# Side-chain swaps in a minibinder against a Roseobacter STAS domain

The starting design is a helical minibinder of 94 residues, and its target is a STAS domain-containing protein from Roseobacter. All structures here are computed, and every verdict on binding is a prediction from a modelled interface, not a measurement.

Target sequence: MSEPIVLDTKLDLAAASGLTTTLRDCKDKEIVLDLTEVKHFGALCMQVVISAAATAQSENRKISITNVSDRVLDQMRVMGMTPESMTRGRP

Starting binder: SIEYYKKQLKKRVKEFKKAYKKGDLEAASNIIDQMAPFNEDYKKALKKEGKSEEEIKRAEAMREKLLQLAVHVFLGNEEKVKELVKEFEELLNQ

The predicted pose of the binder on its target:
Amino acid sequence: MSEPIVLDTKLDLAAASGLTTTLRDCKDKEIVLDLTEVKHFGALCMQVVISAAATAQSENRKISITNVSDRVLDQMRVMGMTPESMTRGRP
Amino acid sequence: SIEYYKKQLKKRVKEFKKAYKKGDLEAASNIIDQMAPFNEDYKKALKKEGKSEEEIKRAEAMREKLLQLAVHVFLGNEEKVKELVKEFEELLNQ
Repeated sequence: MSEPIVLDTKLDLAAASGLTTTLRDCKDKEIVLDLTEVKHFGALCMQVVISAAATAQSENRKISITNVSDRVLDQMRVMGMTPESMTRGRP
Repeated sequence: SIEYYKKQLKKRVKEFKKAYKKGDLEAASNIIDQMAPFNEDYKKALKKEGKSEEEIKRAEAMREKLLQLAVHVFLGNEEKVKELVKEFEELLNQ
């Protein structure tokens, strides 16, 4: 059983390197991202998650997102994204 | 209105260029995130006023430029950043 990864409150440029490393180092078959604390999900960090999902897919692993606020759903929508599309593992 | 959102986007592009030139990458990245909702509202305004499919597709292309811009600001690819900003401005001014 993997434990959810609780993401930081601000997923901005400063958070991108840490998020990349965290997702790269997680070897679990299923990675669950817990967005309970997220208030800002920036475009760069969305791309980090999309890239990590593509890598996971290629390794028969999956990423999923849980506990997304309406605020963050709106942030995803203005970028043309949903929690599902960001974690699908392909375009 | 369409003109209001175009003006807000043009203003933000100027602010982006200034922040990027100063090396304030966090500010530059934040400005990209600020532009996203204005770009979406611009697209919605175009649809509401019955503008052409071509104009709506240009607004969607602008969103894709914002996504690419965020990545290249982070990667430090200055040449690509300048190219994307120019392409975004060209789409905006059509």

The binder docks through its second and third helices. On helix 2, S29 rests on target L13, D33 hydrogen-bonds to target H40 and the backbone of A43, and A36 and E40 meet target M79 and V78, respectively. Binder K44 lies near the like-charged target R77. On helix 3, R63 and L67 cover the area around target M79, while A70, V71 and F74 lie against target A43, L44, Q47 and A16.

Each mutant is compared with its parent, the best design up to that point. Swaps are always in the binder.

## The L13 edge and the methionine patch

L25M+S29M+N30E changes the residue resting on target L13 (S29) and two that graze target L13 (L25) and D12 (N30). Against the starting design, the prediction is much worse. M29 reaches target L13 and L44 and E30 brushes target K10, while binder L67 loses target M81. The bulkier methionine may nudge the binder out of position.

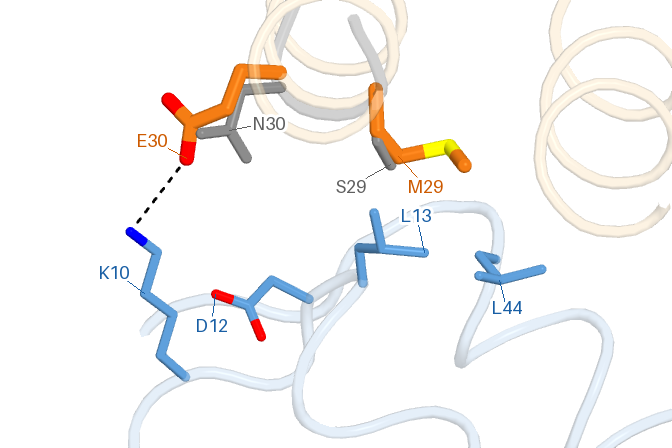
S29M and N30E near target K10, D12, L13 and L44, with old side chains gray, new ones orange and target residues blue. Only one of the repeated predictions is pictured each time, with dashes for its possible hydrogen bonds; the text counts only contacts that most of the models share.

In N30D+M35I+L67F, N30 again starts beside target D12, M35 has no lasting contact, and L67 lies on target M79 and M81. With these swaps applied, predicted binding is enhanced, and this becomes the parent. F67 keeps both methionines and adds target A43 and M46, although binder A36 loses target M79. The ring probably fills this hydrophobic patch better than leucine. It is a likelier source of the gain than I35, which stays off the target, or D30, which puts a like charge near target D12.

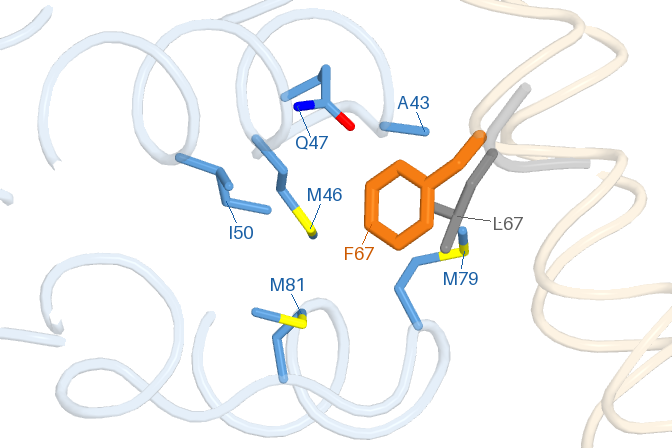
L67F among target A43, M46, Q47, I50, M79 and M81.

## Around target H40, A43 and L44

D33G+P37A+F74R replaces the aspartate bonded to target H40 and A43, a proline skimming target V78, and the ring on target A16, S17 and L44. Versus the parent, it is predicted to be far weaker, and no reliable pose emerges. Glycine cannot supply the side-chain hydrogen bonds, and arginine brings charge to a largely nonpolar spot, so either could be responsible.

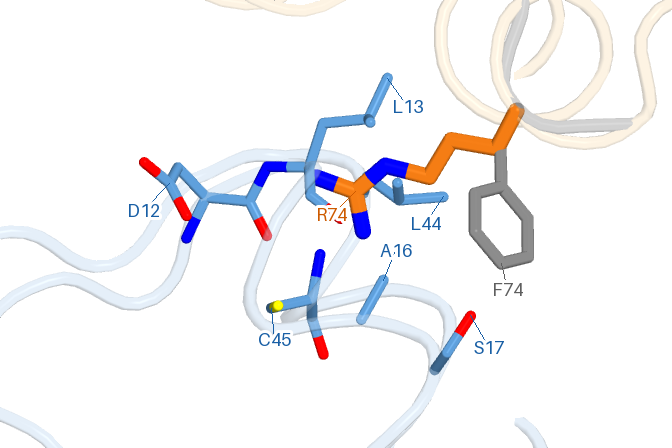
F74R, overlaid on the parent's pose, with target D12, L13, A16, S17, L44 and C45.

E26Y+R63K+F74V alters the same ring, along with E26, at the fringe of target L13 and A14, and R63, on target M79 and G80. When these go into the binder, expected affinity falls sharply and the docking becomes uncertain. Valine is hydrophobic but may be too short to span the surface that phenylalanine covers.

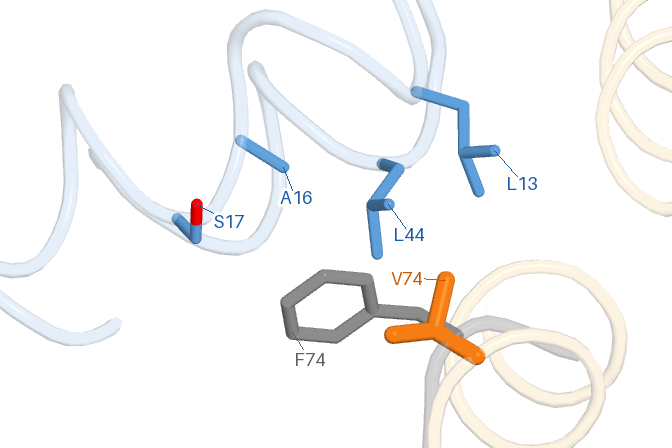
F74V beside target L13, A16, S17 and L44.

D33H+A70L pairs a change to the hydrogen-bonding aspartate with one to the alanine against target A43 and L44. In summary, it is a large predicted setback, with no dependable placement on the target. Histidine probably cannot reproduce the carboxylate's bonds, and leucine may crowd a close approach between the chains.

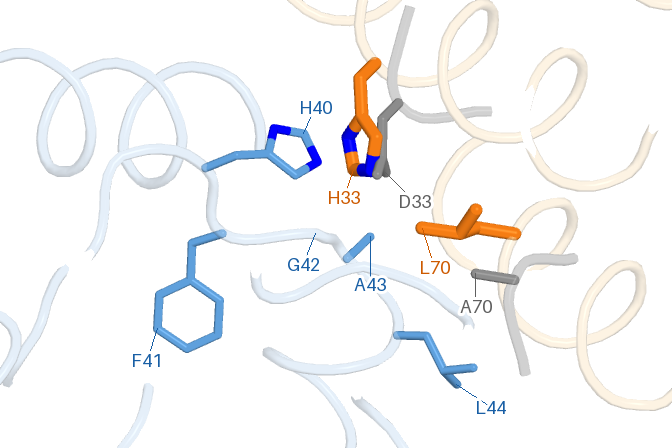
D33H and A70L near target H40, F41, G42, A43 and L44.

D33Y+E40F+A70F puts rings at those two positions and at E40, which leans on target V78. Relative to the parent, the computed result is much worse, and the binder finds no convincing pose. Lost hydrogen bonds and crowding around target A43 are both plausible, so little can be learned about F40 itself.

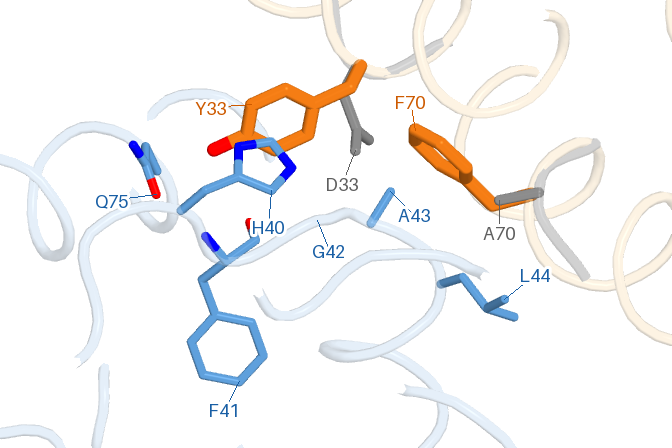
D33Y and A70F, overlaid on the parent's pose, with target H40, F41, G42, A43, L44 and Q75.

P37Y+F74L exchanges the proline near target V78 and the ring on target A16, S17 and L44. With both applied, predicted binding is greatly reduced. Y37 settles on target V78, as do binder A36 and R63, and L74 touches target L13 and L44. However, binder S29 leaves target L13, and D33 loses its bond to target H40. The binder seems to shift toward target V78 at the expense of the opposite edge.

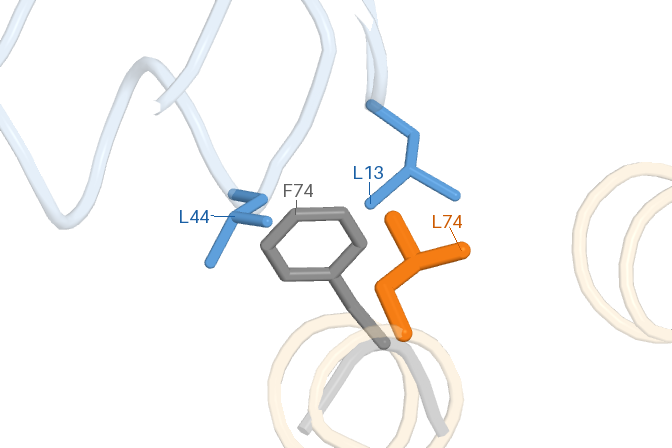
F74L with target L13 and L44, the parent overlaid on the mutant's pose.

L25Q+D33L+E40A changes light contact with target L13, the bonds to target H40 and A43, and packing on target V78, in that order. It comes out far weaker than the parent in the prediction, without a trustworthy pose. Leucine is close to aspartate in shape but cannot accept hydrogen bonds, which suggests that polarity matters at position 33.

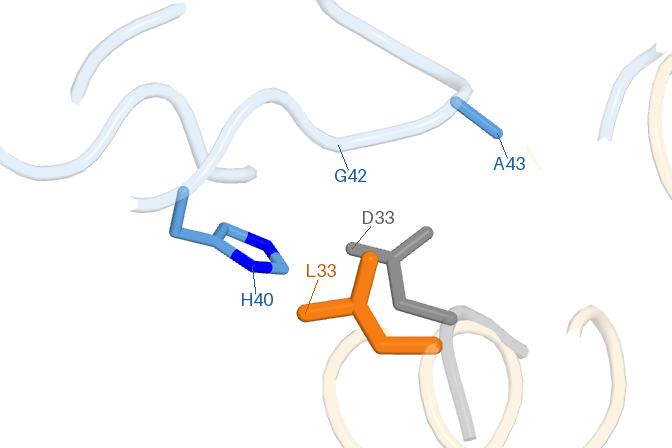
D33L, overlaid on the parent's pose, with target H40, G42 and A43.

## The rim, from target V78 to D12

L25F+P37N involves two residues that only skim the target, at L13 and V78 respectively. With this pair in the binder, modelled affinity drops steeply. F25 and N37 make the same faint contacts, so contacts do not explain the result. One possibility is that the original residues help set the shape of helix 2.

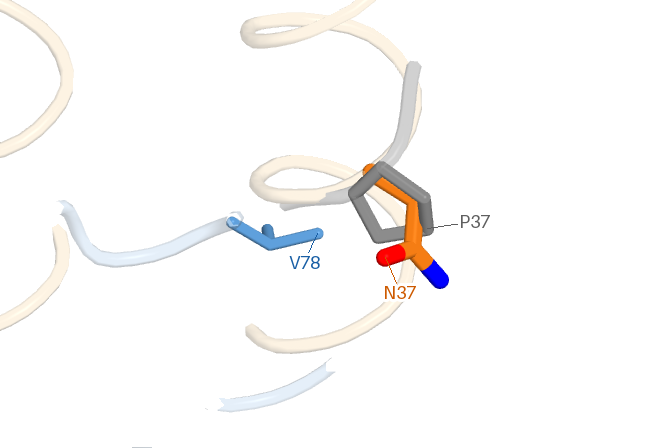
P37N next to target V78.

D33S+L66G shortens the side chain bonded to target H40 and A43 and removes a leucine just within reach of target M79. The predicted verdict is a major setback, with no well-defined pose. Serine is polar but lacks aspartate's reach and charge, and glycine could also destabilize helix 3.

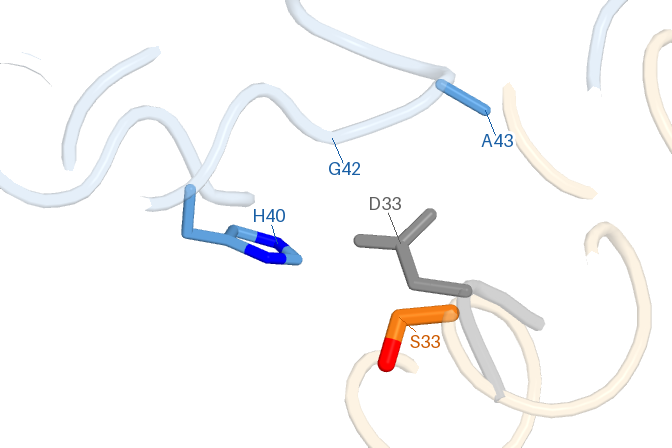
D33S, overlaid on the parent's pose, with target H40, G42 and A43.

E26Q+S29D changes the glutamate grazing target L13 and A14 and the serine resting on target L13. Against the parent, the prediction is better, and both swaps are carried forward. Q26 hydrogen-bonds to target D12, while D29 keeps the packing on target L13 and bonds to its backbone. This edge appears to reward polar partners: glutamine can donate a hydrogen bond to an aspartate that glutamate would tend to repel, and a carboxylate suits an exposed backbone NH. The two contributions cannot be separated.

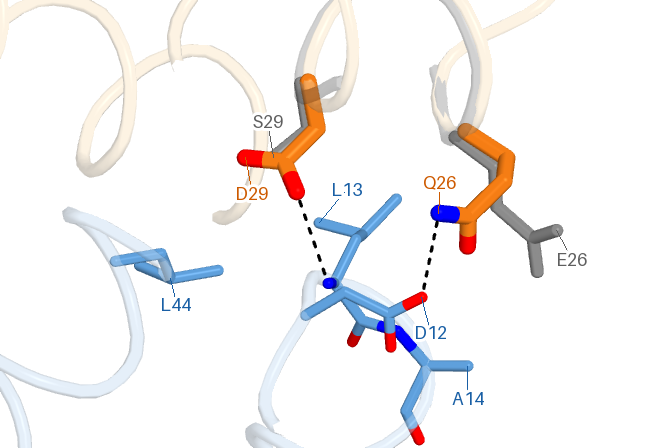
S29D and E26Q near target D12, L13, A14 and L44.

## The methionine patch and target Q47

D29V+P37W+F67I replaces the aspartate bonded to target L13, the proline by target V78, and the ring that now covers target A43, M46, I50, M79 and M81. With these applied, expected binding is much reduced. V29 still touches target L13 but loses the bond, and I67 meets only target Q47. W37 spreads over target D74, Q75 and V78, which apparently does not make up for vacating the methionine patch.

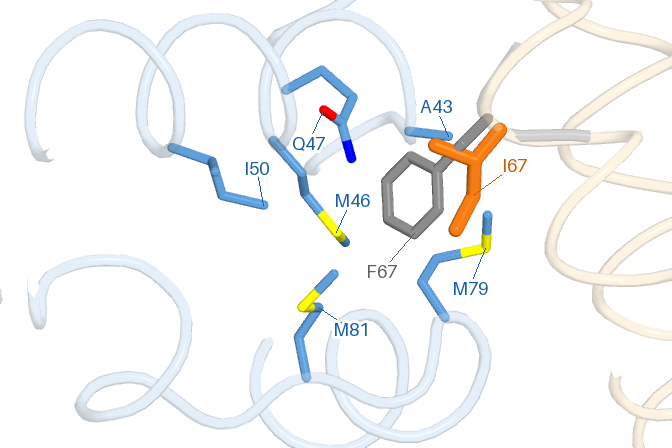
F67I with target A43, M46, Q47, I50, M79 and M81.

Q26M+P37L+F67A changes the same proline and ring, plus the glutamine bonded to target D12. Compared with the parent, predicted binding is far weaker, and the model cannot place the binder with confidence. Alanine would leave the hydrophobic patch mostly uncovered, and methionine cannot replace the amide's hydrogen bond.

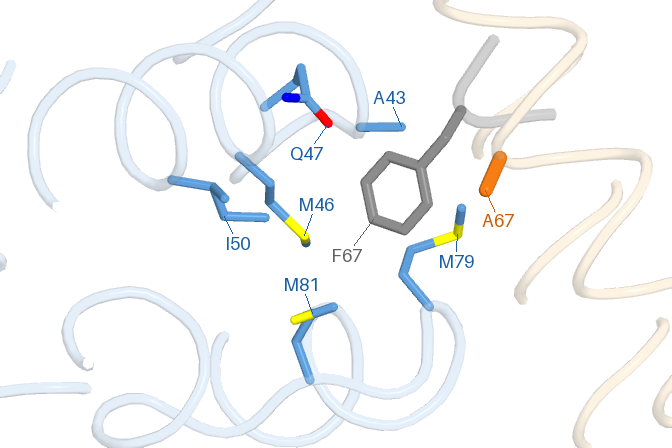
F67A with target A43, M46, Q47, I50, M79 and M81.

P37I+V71Q swaps the proline at the edge of target V78 and the valine against target Q47. Once both are in the binder, computed affinity falls a long way. Each new residue keeps its predecessor's contact, and binder F67 gains a backbone hydrogen bond to target Q47, but D33 slips off target G42 and F74 off target S17. These small rearrangements may reflect poorer seating, though they hardly explain so large a loss.

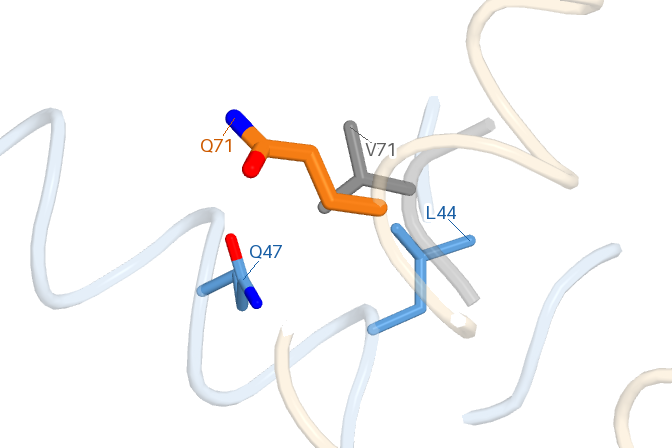
V71Q beside target L44 and Q47.

D29L+F67M+V71N alters the bond to target L13, the ring in the methionine patch and the valine on target Q47. Overall, it is a severe predicted setback. L29 touches target L13 and L44 without the backbone bond, and binder Q26 loses its bond to target D12. N71 stays on target Q47, while M67 reaches target A43, M46, Q47 and M79 but misses I50 and M81. Flexible methionine seems an incomplete substitute for the ring, and the lost polar bonds probably add to the cost.

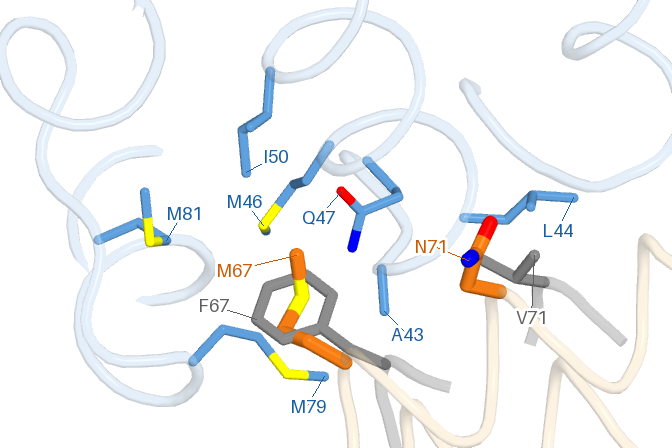
F67M and V71N among target A43, L44, M46, Q47, I50, M79 and M81.

## From target R77 to G80

In E40Y+E54A+L84V, only E40 has a steady contact to begin with, on target V78. Measured against the parent's model, the prediction is better, so this mutant becomes the parent. Y40 lies against target R77 and V78 and hydrogen-bonds to R77. Tyrosine offers both a broad packing surface and a hydroxyl, which likely explains the gain. A54 and V84 remain off the target but could act through the fold.

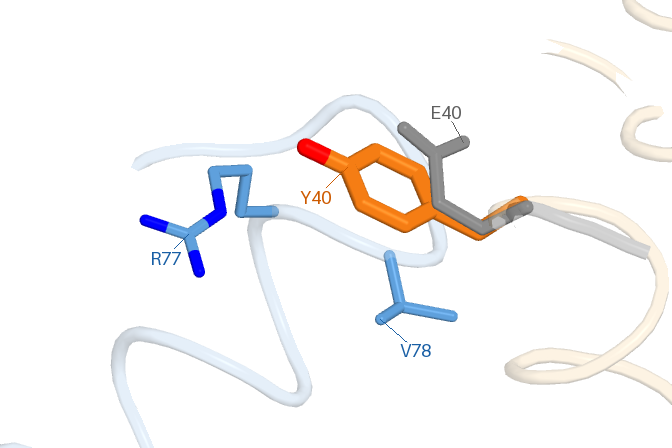
E40Y beside target R77 and V78.

R63Y+F67Y+F74Q changes the arginine on target M79 and G80, the ring in the methionine patch, and the ring now on target L13, A16, S17 and L44. With these applied, predicted binding is heavily reduced, and no credible pose remains. Y67 may bury a hydroxyl among nonpolar groups, and Q74 gives up aromatic packing. The effect of Y63 cannot be singled out.

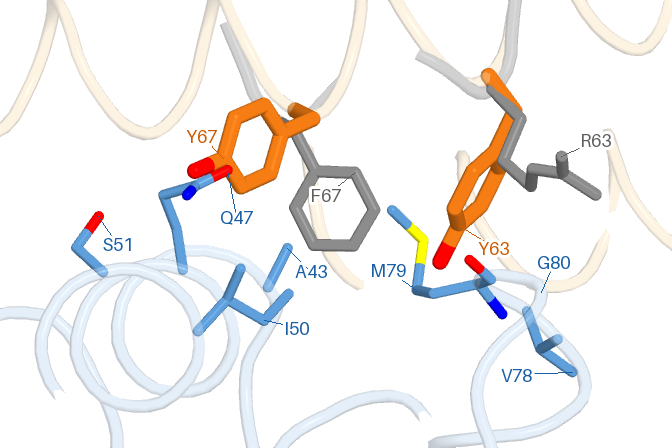
F67Y and R63Y, overlaid on the parent's pose, with target A43, Q47, I50, S51, V78, M79 and G80.

## What this target wants

The best design carries E26Q+S29D+N30D+M35I+E40Y+E54A+L67F+L84V. It has a confidently modelled interface and is predicted to bind far better than the start.

Final binder: SIEYYKKQLKKRVKEFKKAYKKGDLQAADDIIDQIAPFNYDYKKALKKEGKSEAEIKRAEAMREKLFQLAVHVFLGNEEKVKEVVKEFEELLNQ

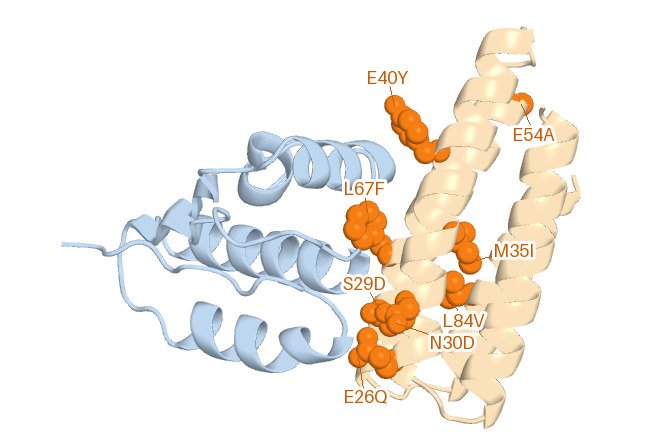
The final complex, with the target pale blue, the binder pale orange and side chains that differ from the start as orange spheres.

Every mutant combines swaps, so preferences at single positions are inferences. On helix 3, the predictions favor two phenylalanines: F67 in the patch formed by target A43, M46, I50, M79 and M81, and F74 over target L13, A16, S17 and L44. Between them, they favor a small A70 and a compact, nonpolar V71, with R63 retained against target M79 and G80.

On helix 2, they favor side chains that hydrogen-bond: D33 to target H40 and the A43 backbone, D29 to the target L13 backbone, Q26 to target D12, and Y40 to target R77. Binder D30 still sits near the like-charged target D12, and its own value is unresolved.

The predictions argue against replacing D33, since every mutant that does so loses a reliable pose. They also disfavor hydrophobic residues at 29, bulk at 70, amides at 71, and smaller or more polar substitutes for either phenylalanine. Binder L25 and P37 make little contact, yet every mutant that changes either is predicted to be much worse, so both are safest left alone.